# Editing a nanobody against a DUF2442 protein

The target is a DUF2442 domain-containing protein from Alteromonadales.

Target sequence: MNKLSISEAANKHVTIDFNDYDNPKWSEAEKILEVELSFDRIGNQVAGIDEGIFPSFIKDDIKIDAGWDNWSGCYLLSTSKQGDELLKQLAVRLSK

Starting nanobody, numbered sequentially along the chain: EVQLVESGGGLVQAGGSLRLSCVASGITIEDNILAWYRQPPGNERDWVATIFGGFTFYADSVKGRFTVSRDNAKNTLYLQMNSLEPEDTATYYCWDGDNRIWGQGTLVTVSS

This is the structural model for those sequences.
Amino acid sequence: MNKLSISEAANKHVTIDFNDYDNPKWSEAEKILEVELSFDRIGNQVAGIDEGIFPSFIKDDIKIDAGWDNWSGCYLLSTSKQGDELLKQLAVRLSK
Amino acid sequence: EVQLVESGGGLVQAGGSLRLSCVASGITIEDNILAWYRQPPGNERDWVATIFGGFTFYADSVKGRFTVSRDNAKNTLYLQMNSLEPEDTATYYCWDGDNRIWGQGTLVTVSS
Repeated sequence: MNKLSISEAANKHVTIDFNDYDNPKWSEAEKILEVELSFDRIGNQVAGIDEGIFPSFIKDDIKIDAGWDNWSGCYLLSTSKQGDELLKQLAVRLSK
Repeated sequence: EVQLVESGGGLVQAGGSLRLSCVASGITIEDNILAWYRQPPGNERDWVATIFGGFTFYADSVKGRFTVSRDNAKNTLYLQMNSLEPEDTATYYCWDGDNRIWGQGTLVTVSS
């Protein structure tokens, strides 16, 4: 029920899909990035009918994009090699 | 019982160094989000450094002077503090973000 999918997105970087909009691990991931790791939230939320964009998470040189769509539920998307490694570590932490 | 116990605080002259330790018991810290915070006298608790897997993050005020690390075999988090300044005077706390617990704190006083 609370499964995560980790894969390579079209930009050749790691994505975590939360598979449901109400997956409790989504809010846990937001808290880890924003509160525990002190990432800033940058950008506006944009909501469509079938998809949306949440503010990105930015810390130092690492940017993690966030959003939702009907296929993935909520998702996190890396934009760098450092972000790839961070999301892999985050997926391990969220699976505990 | 889950506990975090800090040690290594004391009085040091400006320019000096100290290494703080935070020993965890009742839990394994290897994959946890771990942090150091500090509370200057009469002020709020401020973030200092975080370690998560291979990632370390530092407050701008300590970057280049402080190093956070851990020894998983000893279940211990460390903070190496170099080039200490009087404004580093504070009670230092370790934080385990996974278990959401604080240590008791260790006082660091930096004299000019």

All structures and binding effects here come from computation, not experiment.

## Step 1: Ile33 to Gly, Asp98 to Trp

Each step edits the template, meaning the best design so far. The binder's Ile33 (CDR1) packs against target Ile32 and Glu36, while its Asp98 (CDR3) forms salt bridges with target Arg93 and Lys96. What happens when they become Gly and Trp?

Result: Predicted binding is weaker, and the variant has no reliable pose. Removing a nonpolar side chain or an acidic partner for the basic residues could each explain this.

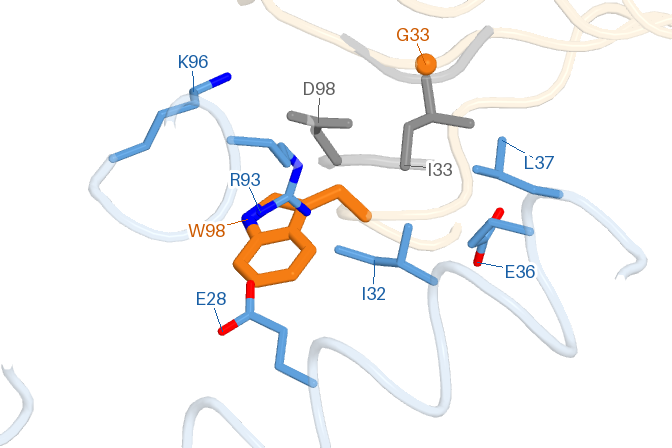
Ile33 to Gly and Asp98 to Trp, overlaid on the template's pose near target Ile32, Glu36, Arg93 and Lys96, with old side chains gray, new ones orange and target residues blue. These views use one predicted model apiece and draw its polar contacts as dashes; the text goes by what most predictions agree on, which may be fewer bonds.

## Step 2: Phe52 to Ile

The binder's Phe52 (CDR2) lies against the target's helical residues Leu37, Leu86, Gln89, Leu90 and Arg93. How does Ile compare?

Result: The edit is predicted to destabilize the complex, leaving its geometry uncertain. Ile is also hydrophobic, but probably covers less of this patch than a flat ring.

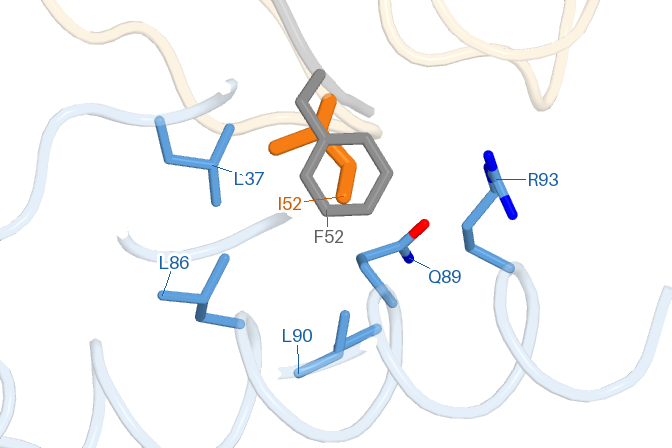
Phe52 to Ile, with target Leu37, Leu86, Gln89, Leu90 and Arg93.

## Step 3: Gly54 to Pro

The binder's Gly54, in CDR2, has no consistent contact with the target. What does a rigid Pro do here?

Result: Predicted binding is essentially unchanged, so the template keeps Gly. Pro only grazes target Gln89, and the loop apparently tolerates it.

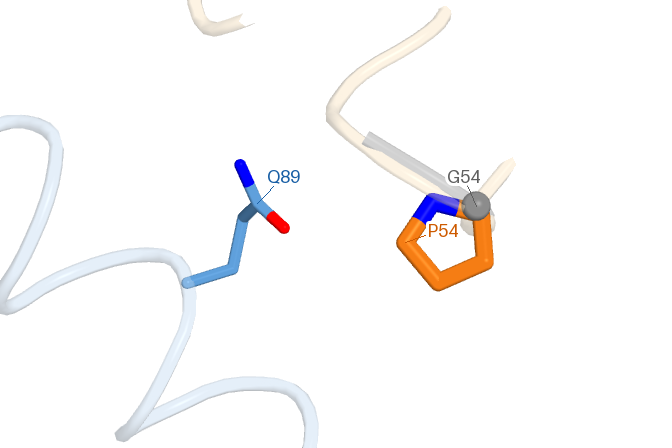
Gly54 to Pro, with target Gln89.

## Step 4: Gly53 to Phe, Phe55 to Tyr

In the binder's CDR2, Gly53 brushes target Gln89, and Phe55 packs against target Ile62, Gln82, Glu85 and Leu86. What follows from adding a ring at 53 and a hydroxyl at 55?

Result: The pair is far inferior by the score. No dependable pose emerges, and this step alone cannot separate the edits.

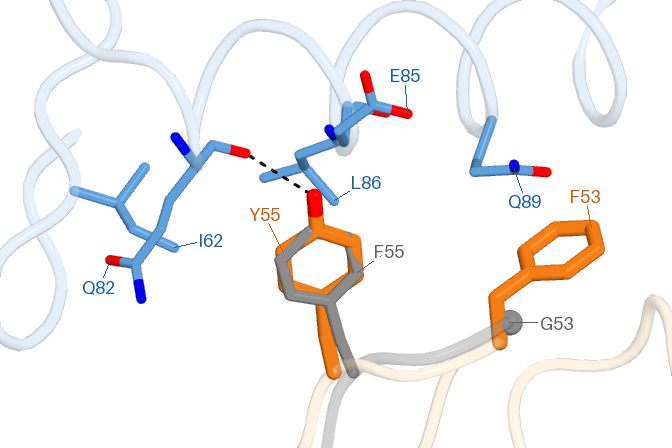
Gly53 to Phe and Phe55 to Tyr, with target Ile62, Gln82, Glu85, Leu86 and Gln89.

## Step 5: Phe55 to Tyr

The binder's Phe55 sits between Ile62, on a target strand, and Leu86, on a target helix. How does Tyr fare by itself?

Result: Predicted binding is much weaker, again without a clear pose, so this edit could account for step 4. The hydroxyl may be crowded, or buried without a hydrogen-bond partner.

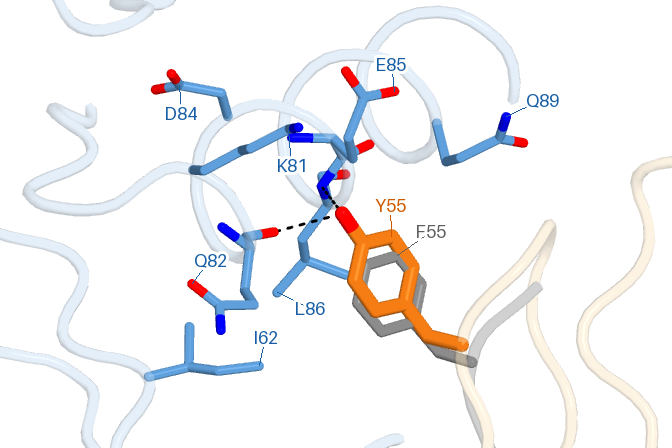
Phe55 to Tyr, with target Ile62, Gln82, Glu85 and Leu86.

## Step 6: Asn32 to Lys, Ile33 to Tyr, Thr50 to Arg, Arg100 to Leu

The binder's Asn32 hydrogen-bonds to target Lys96, and its Ile33 contacts target Ile32 and Glu36. Its Thr50 skims target Glu36 and Leu37, while its Arg100 sits near the like-charged target Lys31. What is the net effect of replacing them all?

Result: The set is predicted to weaken binding greatly, and the binder cannot be placed with confidence. Lys32 might repel target Lys96, and Tyr33 or Arg50 might crowd the interface, outweighing any relief at position 100.

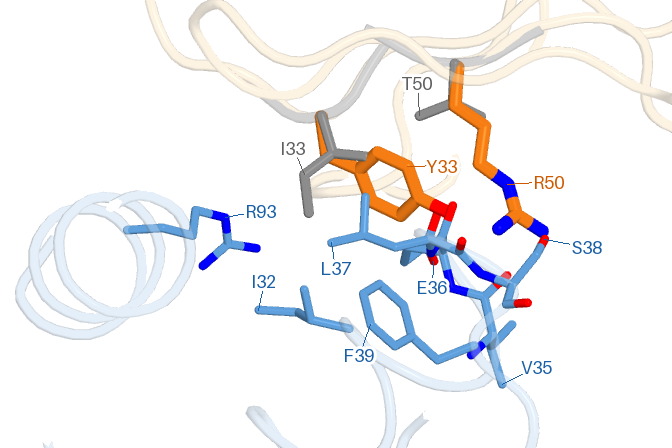
Ile33 to Tyr and Thr50 to Arg, overlaid on the template's pose near target Ile32, Glu36 and Leu37.

## Step 7: Asp31 to Glu, Phe52 to Leu, Asp98 to Gly, Arg100 to Lys

The binder's Asp31 lightly touches target Gln89 and Arg93, and its Phe52 covers the leucine patch. Its Asp98 pairs with target Arg93 and Lys96, and its Arg100 neighbours target Lys31. How do these replacements add up?

Result: This variant is inferior by the score, with an unsettled pose. Edits at 31 and 100 preserve charge, so the lost ring and salt bridges are likelier causes.

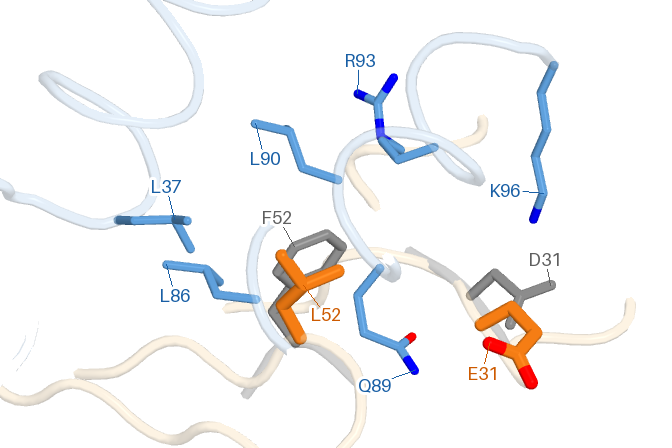
Phe52 to Leu and Asp31 to Glu, with target Leu37, Leu86, Gln89, Leu90 and Arg93.

## Step 8: Ile33 to Tyr

The binder's Ile33 rests against the target helix carrying Ile32 and Glu36. What does Tyr do alone?

Result: It is predicted to weaken binding, and its contacts are uncertain. The ring may be too bulky here. The drop is smaller than in step 6, suggesting that other edits contributed there.

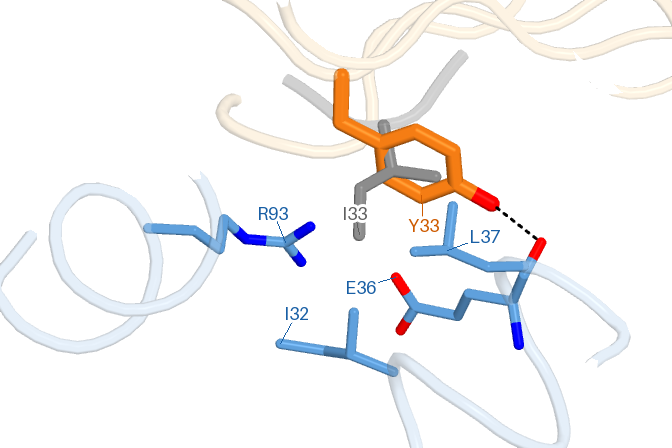
Ile33 to Tyr, with target Ile32, Glu36, Leu37 and Arg93.

## Step 9: Asp31 to Tyr, Phe52 to His

The binder's Asp31 sits at the fringe of target Gln89 and Arg93, and its Phe52 meets the target's leucines. How do Tyr and His compare?

Result: Together they are predicted to destabilize the complex severely, with no trustworthy pose. His is smaller and more polar than Phe and probably suits leucines poorly, though Tyr31 may share responsibility.

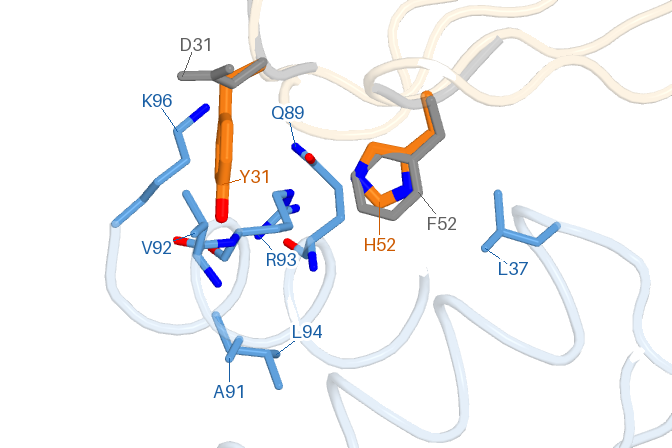
Phe52 to His and Asp31 to Tyr, overlaid on the template's pose near target Leu37, Gln89, Arg93 and Lys96.

## Step 10: Asp31 to Glu, Phe52 to His, Gly53 to Arg, Phe55 to Leu

The binder's Asp31 and Gly53 graze target Gln89, while its Phe52 and Phe55 flank target Leu86. What happens when all four change?

Result: Predicted binding is far weaker, and the docking is unresolved. Replacing both phenyl rings plausibly removes much of the hydrophobic contact, but no edit is isolated.

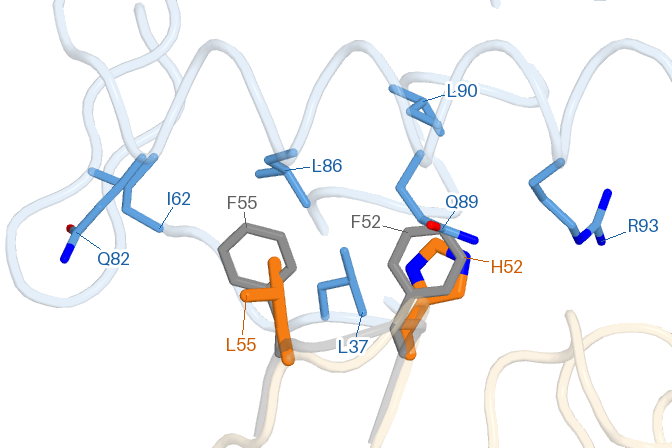
Phe52 to His and Phe55 to Leu, overlaid on the template's pose near target Leu37, Ile62, Leu86 and Leu90.

## Step 11: Asp31 to Asn, Asp98 to Gly

The binder's Asp31 lies near target Arg93, and its Asp98 forms salt bridges with target Arg93 and Lys96. What does neutralizing both do?

Result: By the score, the variant is inferior, and it lacks a firm pose. This basic stretch of the target probably favors an acidic partner.

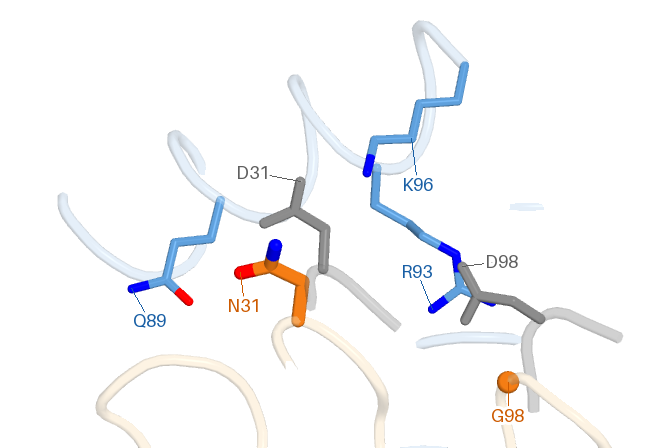
Asp98 to Gly and Asp31 to Asn, with target Gln89, Arg93 and Lys96.

## Step 12: Ile33 to His

The binder's Ile33 offers a nonpolar surface to target Ile32 and Glu36. How does His perform there?

Result: His is predicted to weaken binding and yields no convincing pose. As with Tyr, a ring bearing polar atoms seems to fit less well than an aliphatic chain.

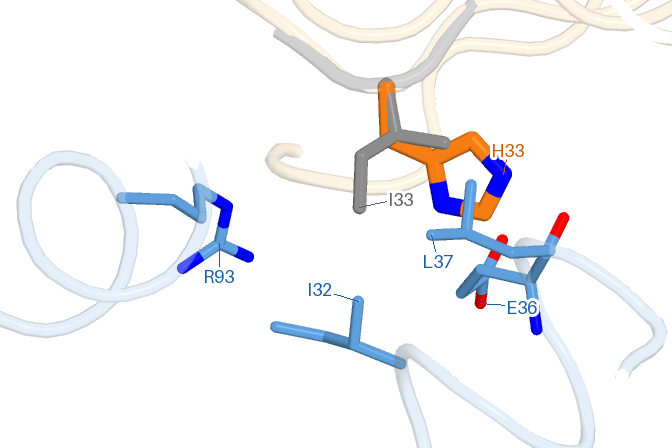
Ile33 to His, overlaid on the template's pose near target Ile32, Glu36, Leu37 and Arg93.

## Step 13: Ile33 to Leu, Gly97 to Ser

The binder's Ile33 contacts target Ile32 and Glu36, while its Gly97 (CDR3) scarcely reaches target Glu36 and Arg93. What comes of shifting a branch at 33 and adding a small polar side chain at 97?

Result: The pair is predicted to stabilize the complex and becomes the template. Leu33 packs against target Glu36 and Leu37, and Ser97 hydrogen-bonds to target Glu36 and Arg93. The binder's Arg100 also loses its close approach to target Lys31. Better packing, the new bonds or reduced repulsion could each contribute.

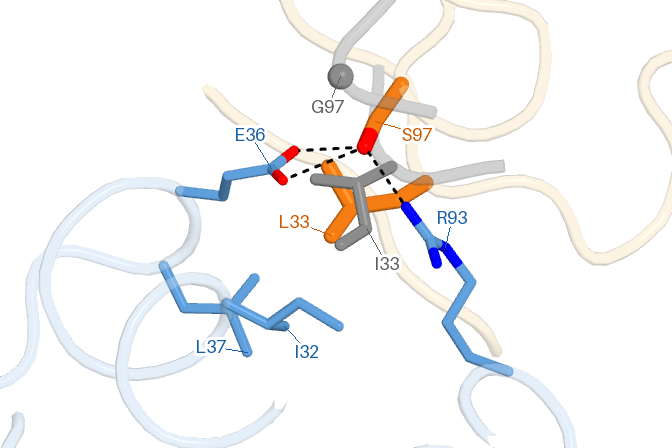
Ile33 to Leu and Gly97 to Ser, with target Ile32, Glu36, Leu37 and Arg93.

## Step 14: Phe52 to Trp

The binder's Phe52 still touches target Leu37, Leu86, Gln89, Leu90 and Arg93. What does a larger ring system do?

Result: Predicted binding is stronger, and Trp52 joins the template. It keeps those contacts, reaches target Ile32 and gains a backbone hydrogen bond with target Gln89. Elsewhere, binder Phe57 picks up target Ile62, while binder Asn32 loses its bond to target Lys96. A broad, largely nonpolar ring probably fills this patch best, consistent with the setbacks for variants carrying Ile, Leu or His.

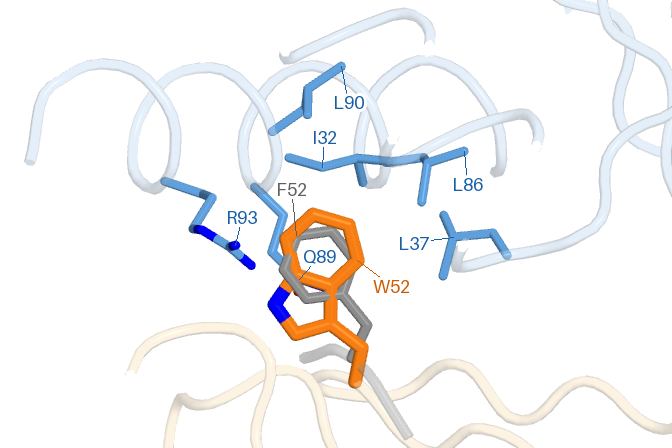
Phe52 to Trp, with target Ile32, Leu37, Leu86, Gln89, Leu90 and Arg93.

## Step 15: Phe57 to Arg, Ser97 to Thr

The binder's Phe57 (CDR2) packs against target Leu37, Phe39, Lys59 and Ile62, and its Ser97 hydrogen-bonds to target Glu36 and Arg93. How do Arg and Thr fare?

Result: The combination is predicted to weaken binding sharply, leaving no credible pose. Arg would bring positive charge to a hydrophobic site beside a lysine, although Thr's extra methyl may also crowd position 97.

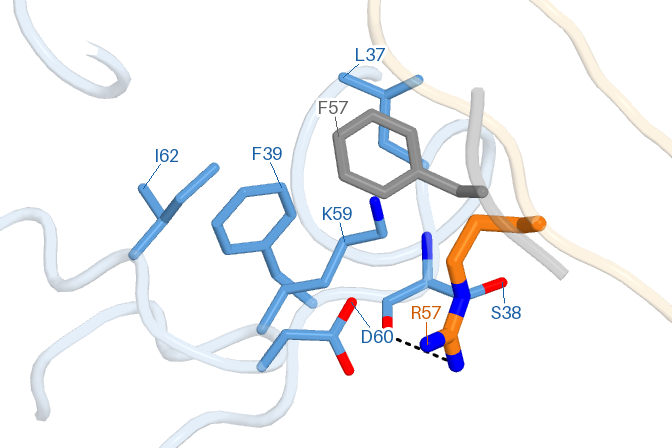
Phe57 to Arg, with target Leu37, Phe39, Lys59 and Ile62.

## Step 16: Phe55 to Leu, Asp98 to Arg

The binder's Phe55 contacts target Ile62, Gln82, Glu85 and Leu86, and its Asp98 pairs with target Arg93 and Lys96. What follows from a smaller side chain at 55 and a reversed charge at 98?

Result: Predicted binding is much weaker, with the pose in doubt. Arg98 would face like charges and Leu55 would offer less surface, so either may be responsible.

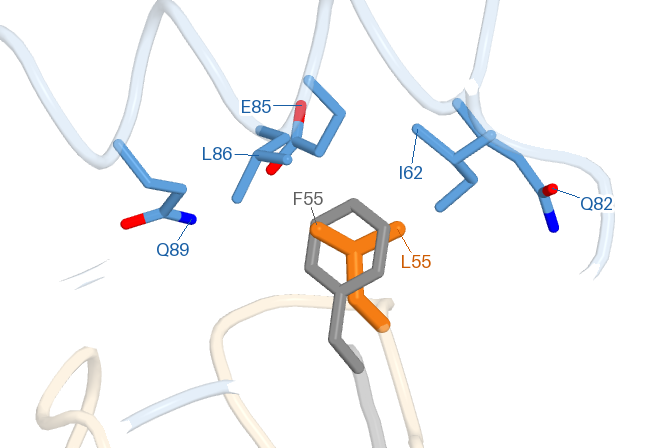
Phe55 to Leu, with target Ile62, Gln82, Glu85 and Leu86.

## Step 17: Thr50 to Ser, Gly53 to Tyr, Gly54 to Pro, Ser97 to Ala

The binder's Thr50 now hydrogen-bonds to the backbone of target Glu36. Its Gly53 and Gly54 brush target Gln89, and its Ser97 bonds to target Glu36 and Arg93. What do these edits do together?

Result: The set is superior by the score and becomes the template. Ser50 retains the bond to target Glu36, Tyr53 makes a backbone hydrogen bond with target Gln89, and Pro54 only grazes that residue. Ala97 gives up Ser's bonds and packs against target Glu36.

Binder Phe55 loses target Ile62 and Gln82, and binder Asp98 stops packing against target Arg93 but keeps that salt bridge. The contacts do not readily explain the gain. Replacing two glycines may stiffen CDR2 usefully, though Pro54 alone made no clear difference in step 3.

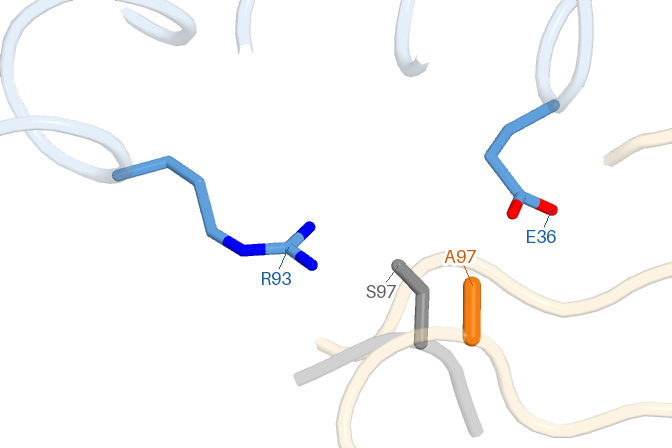
Ser97 to Ala, with target Glu36 and Arg93.

## Step 18: Leu33 to Ile, Tyr53 to Leu, Phe57 to Tyr, Arg100 to Ser

The binder's Leu33 packs against target Glu36 and Leu37, and its Tyr53 bonds to target Gln89. Its Phe57 meets target Leu37, Phe39, Lys59 and Ile62, and its Arg100 is again near target Lys31. How does this set of replacements compare?

Result: It is predicted to destabilize the complex markedly, and no pose is well supported. A hydroxyl at 57 may suit its nonpolar surroundings poorly, but the other edits cannot be excluded.

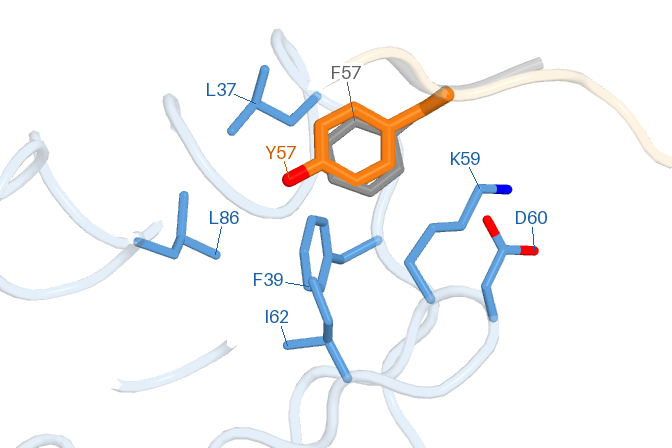
Phe57 to Tyr, with target Leu37, Phe39, Lys59 and Ile62.

## Step 19: Pro54 to Leu

The binder's Pro54 makes only glancing contact with target Gln89. What changes with Leu?

Result: The edit is predicted to weaken binding greatly. Leu54 finds no stable contact, and binder Phe55 regains target Ile62. However, binder Trp52 loses target Ile32, and both Trp52 and Tyr53 lose their backbone hydrogen bonds with target Gln89. Since flexible Gly and rigid Pro were both tolerated, this position probably needs to support a turn that Leu adopts less easily.

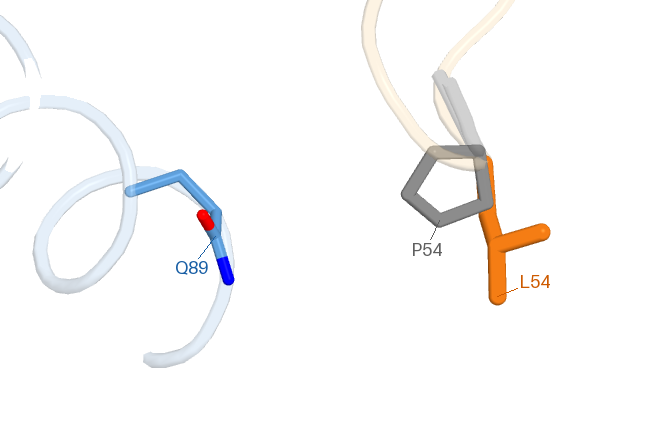
Pro54 to Leu, with target Gln89.

## The final design

The best design comes from step 17. It carries Leu33, Ser50, Trp52, Tyr53, Pro54 and Ala97, is far superior to the start by the score, and has a confidently predicted interface.

Final sequence: EVQLVESGGGLVQAGGSLRLSCVASGITIEDNLLAWYRQPPGNERDWVASIWYPFTFYADSVKGRFTVSRDNAKNTLYLQMNSLEPEDTATYYCWDADNRIWGQGTLVTVSS

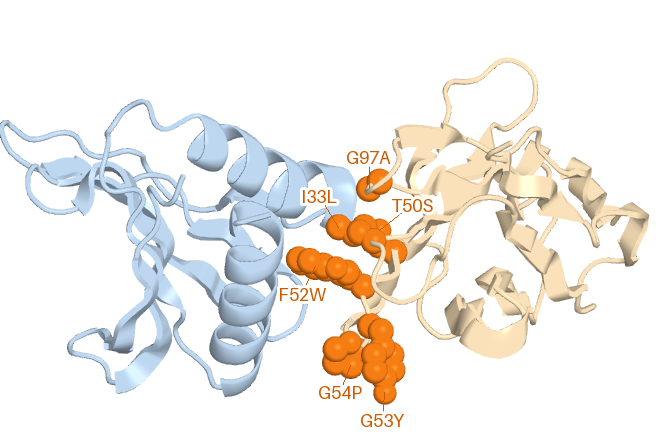
The final complex, with the target pale blue, the binder pale orange and side chains that differ from the start as orange spheres.

## What this target wants

The predictions favor aromatic CDR2 side chains on the target's hydrophobic surface. Binder position 52 prefers Trp against target Ile32, Leu37, Leu86 and Leu90. Position 55 favors Phe beside target Leu86, where even Tyr is costly. Position 57 appears to suit Phe against target Leu37, Phe39 and Ile62, although its replacements all came with other edits.

Around this core, the predictions favor aliphatic Leu at binder position 33, small residues at 50 and 97, and Tyr53 with Pro54 in a loop that bonds to target Gln89. These edits gained only in combinations. Binder Asp98 supplies an acidic partner for target Arg93. Among the unedited binder residues, Trp47 packs against target Ser38 and Lys59, Lys63 pairs with target Asp60, and Trp95 hydrogen-bonds to target Glu36.

The predictions disfavor Tyr or His at binder position 33, Ile at 52, Tyr at 55 and Leu at 54. With less certainty, they also argue against Leu or His at 52, Leu at 55, Arg or Tyr at 57, and losing the negative charge at 98.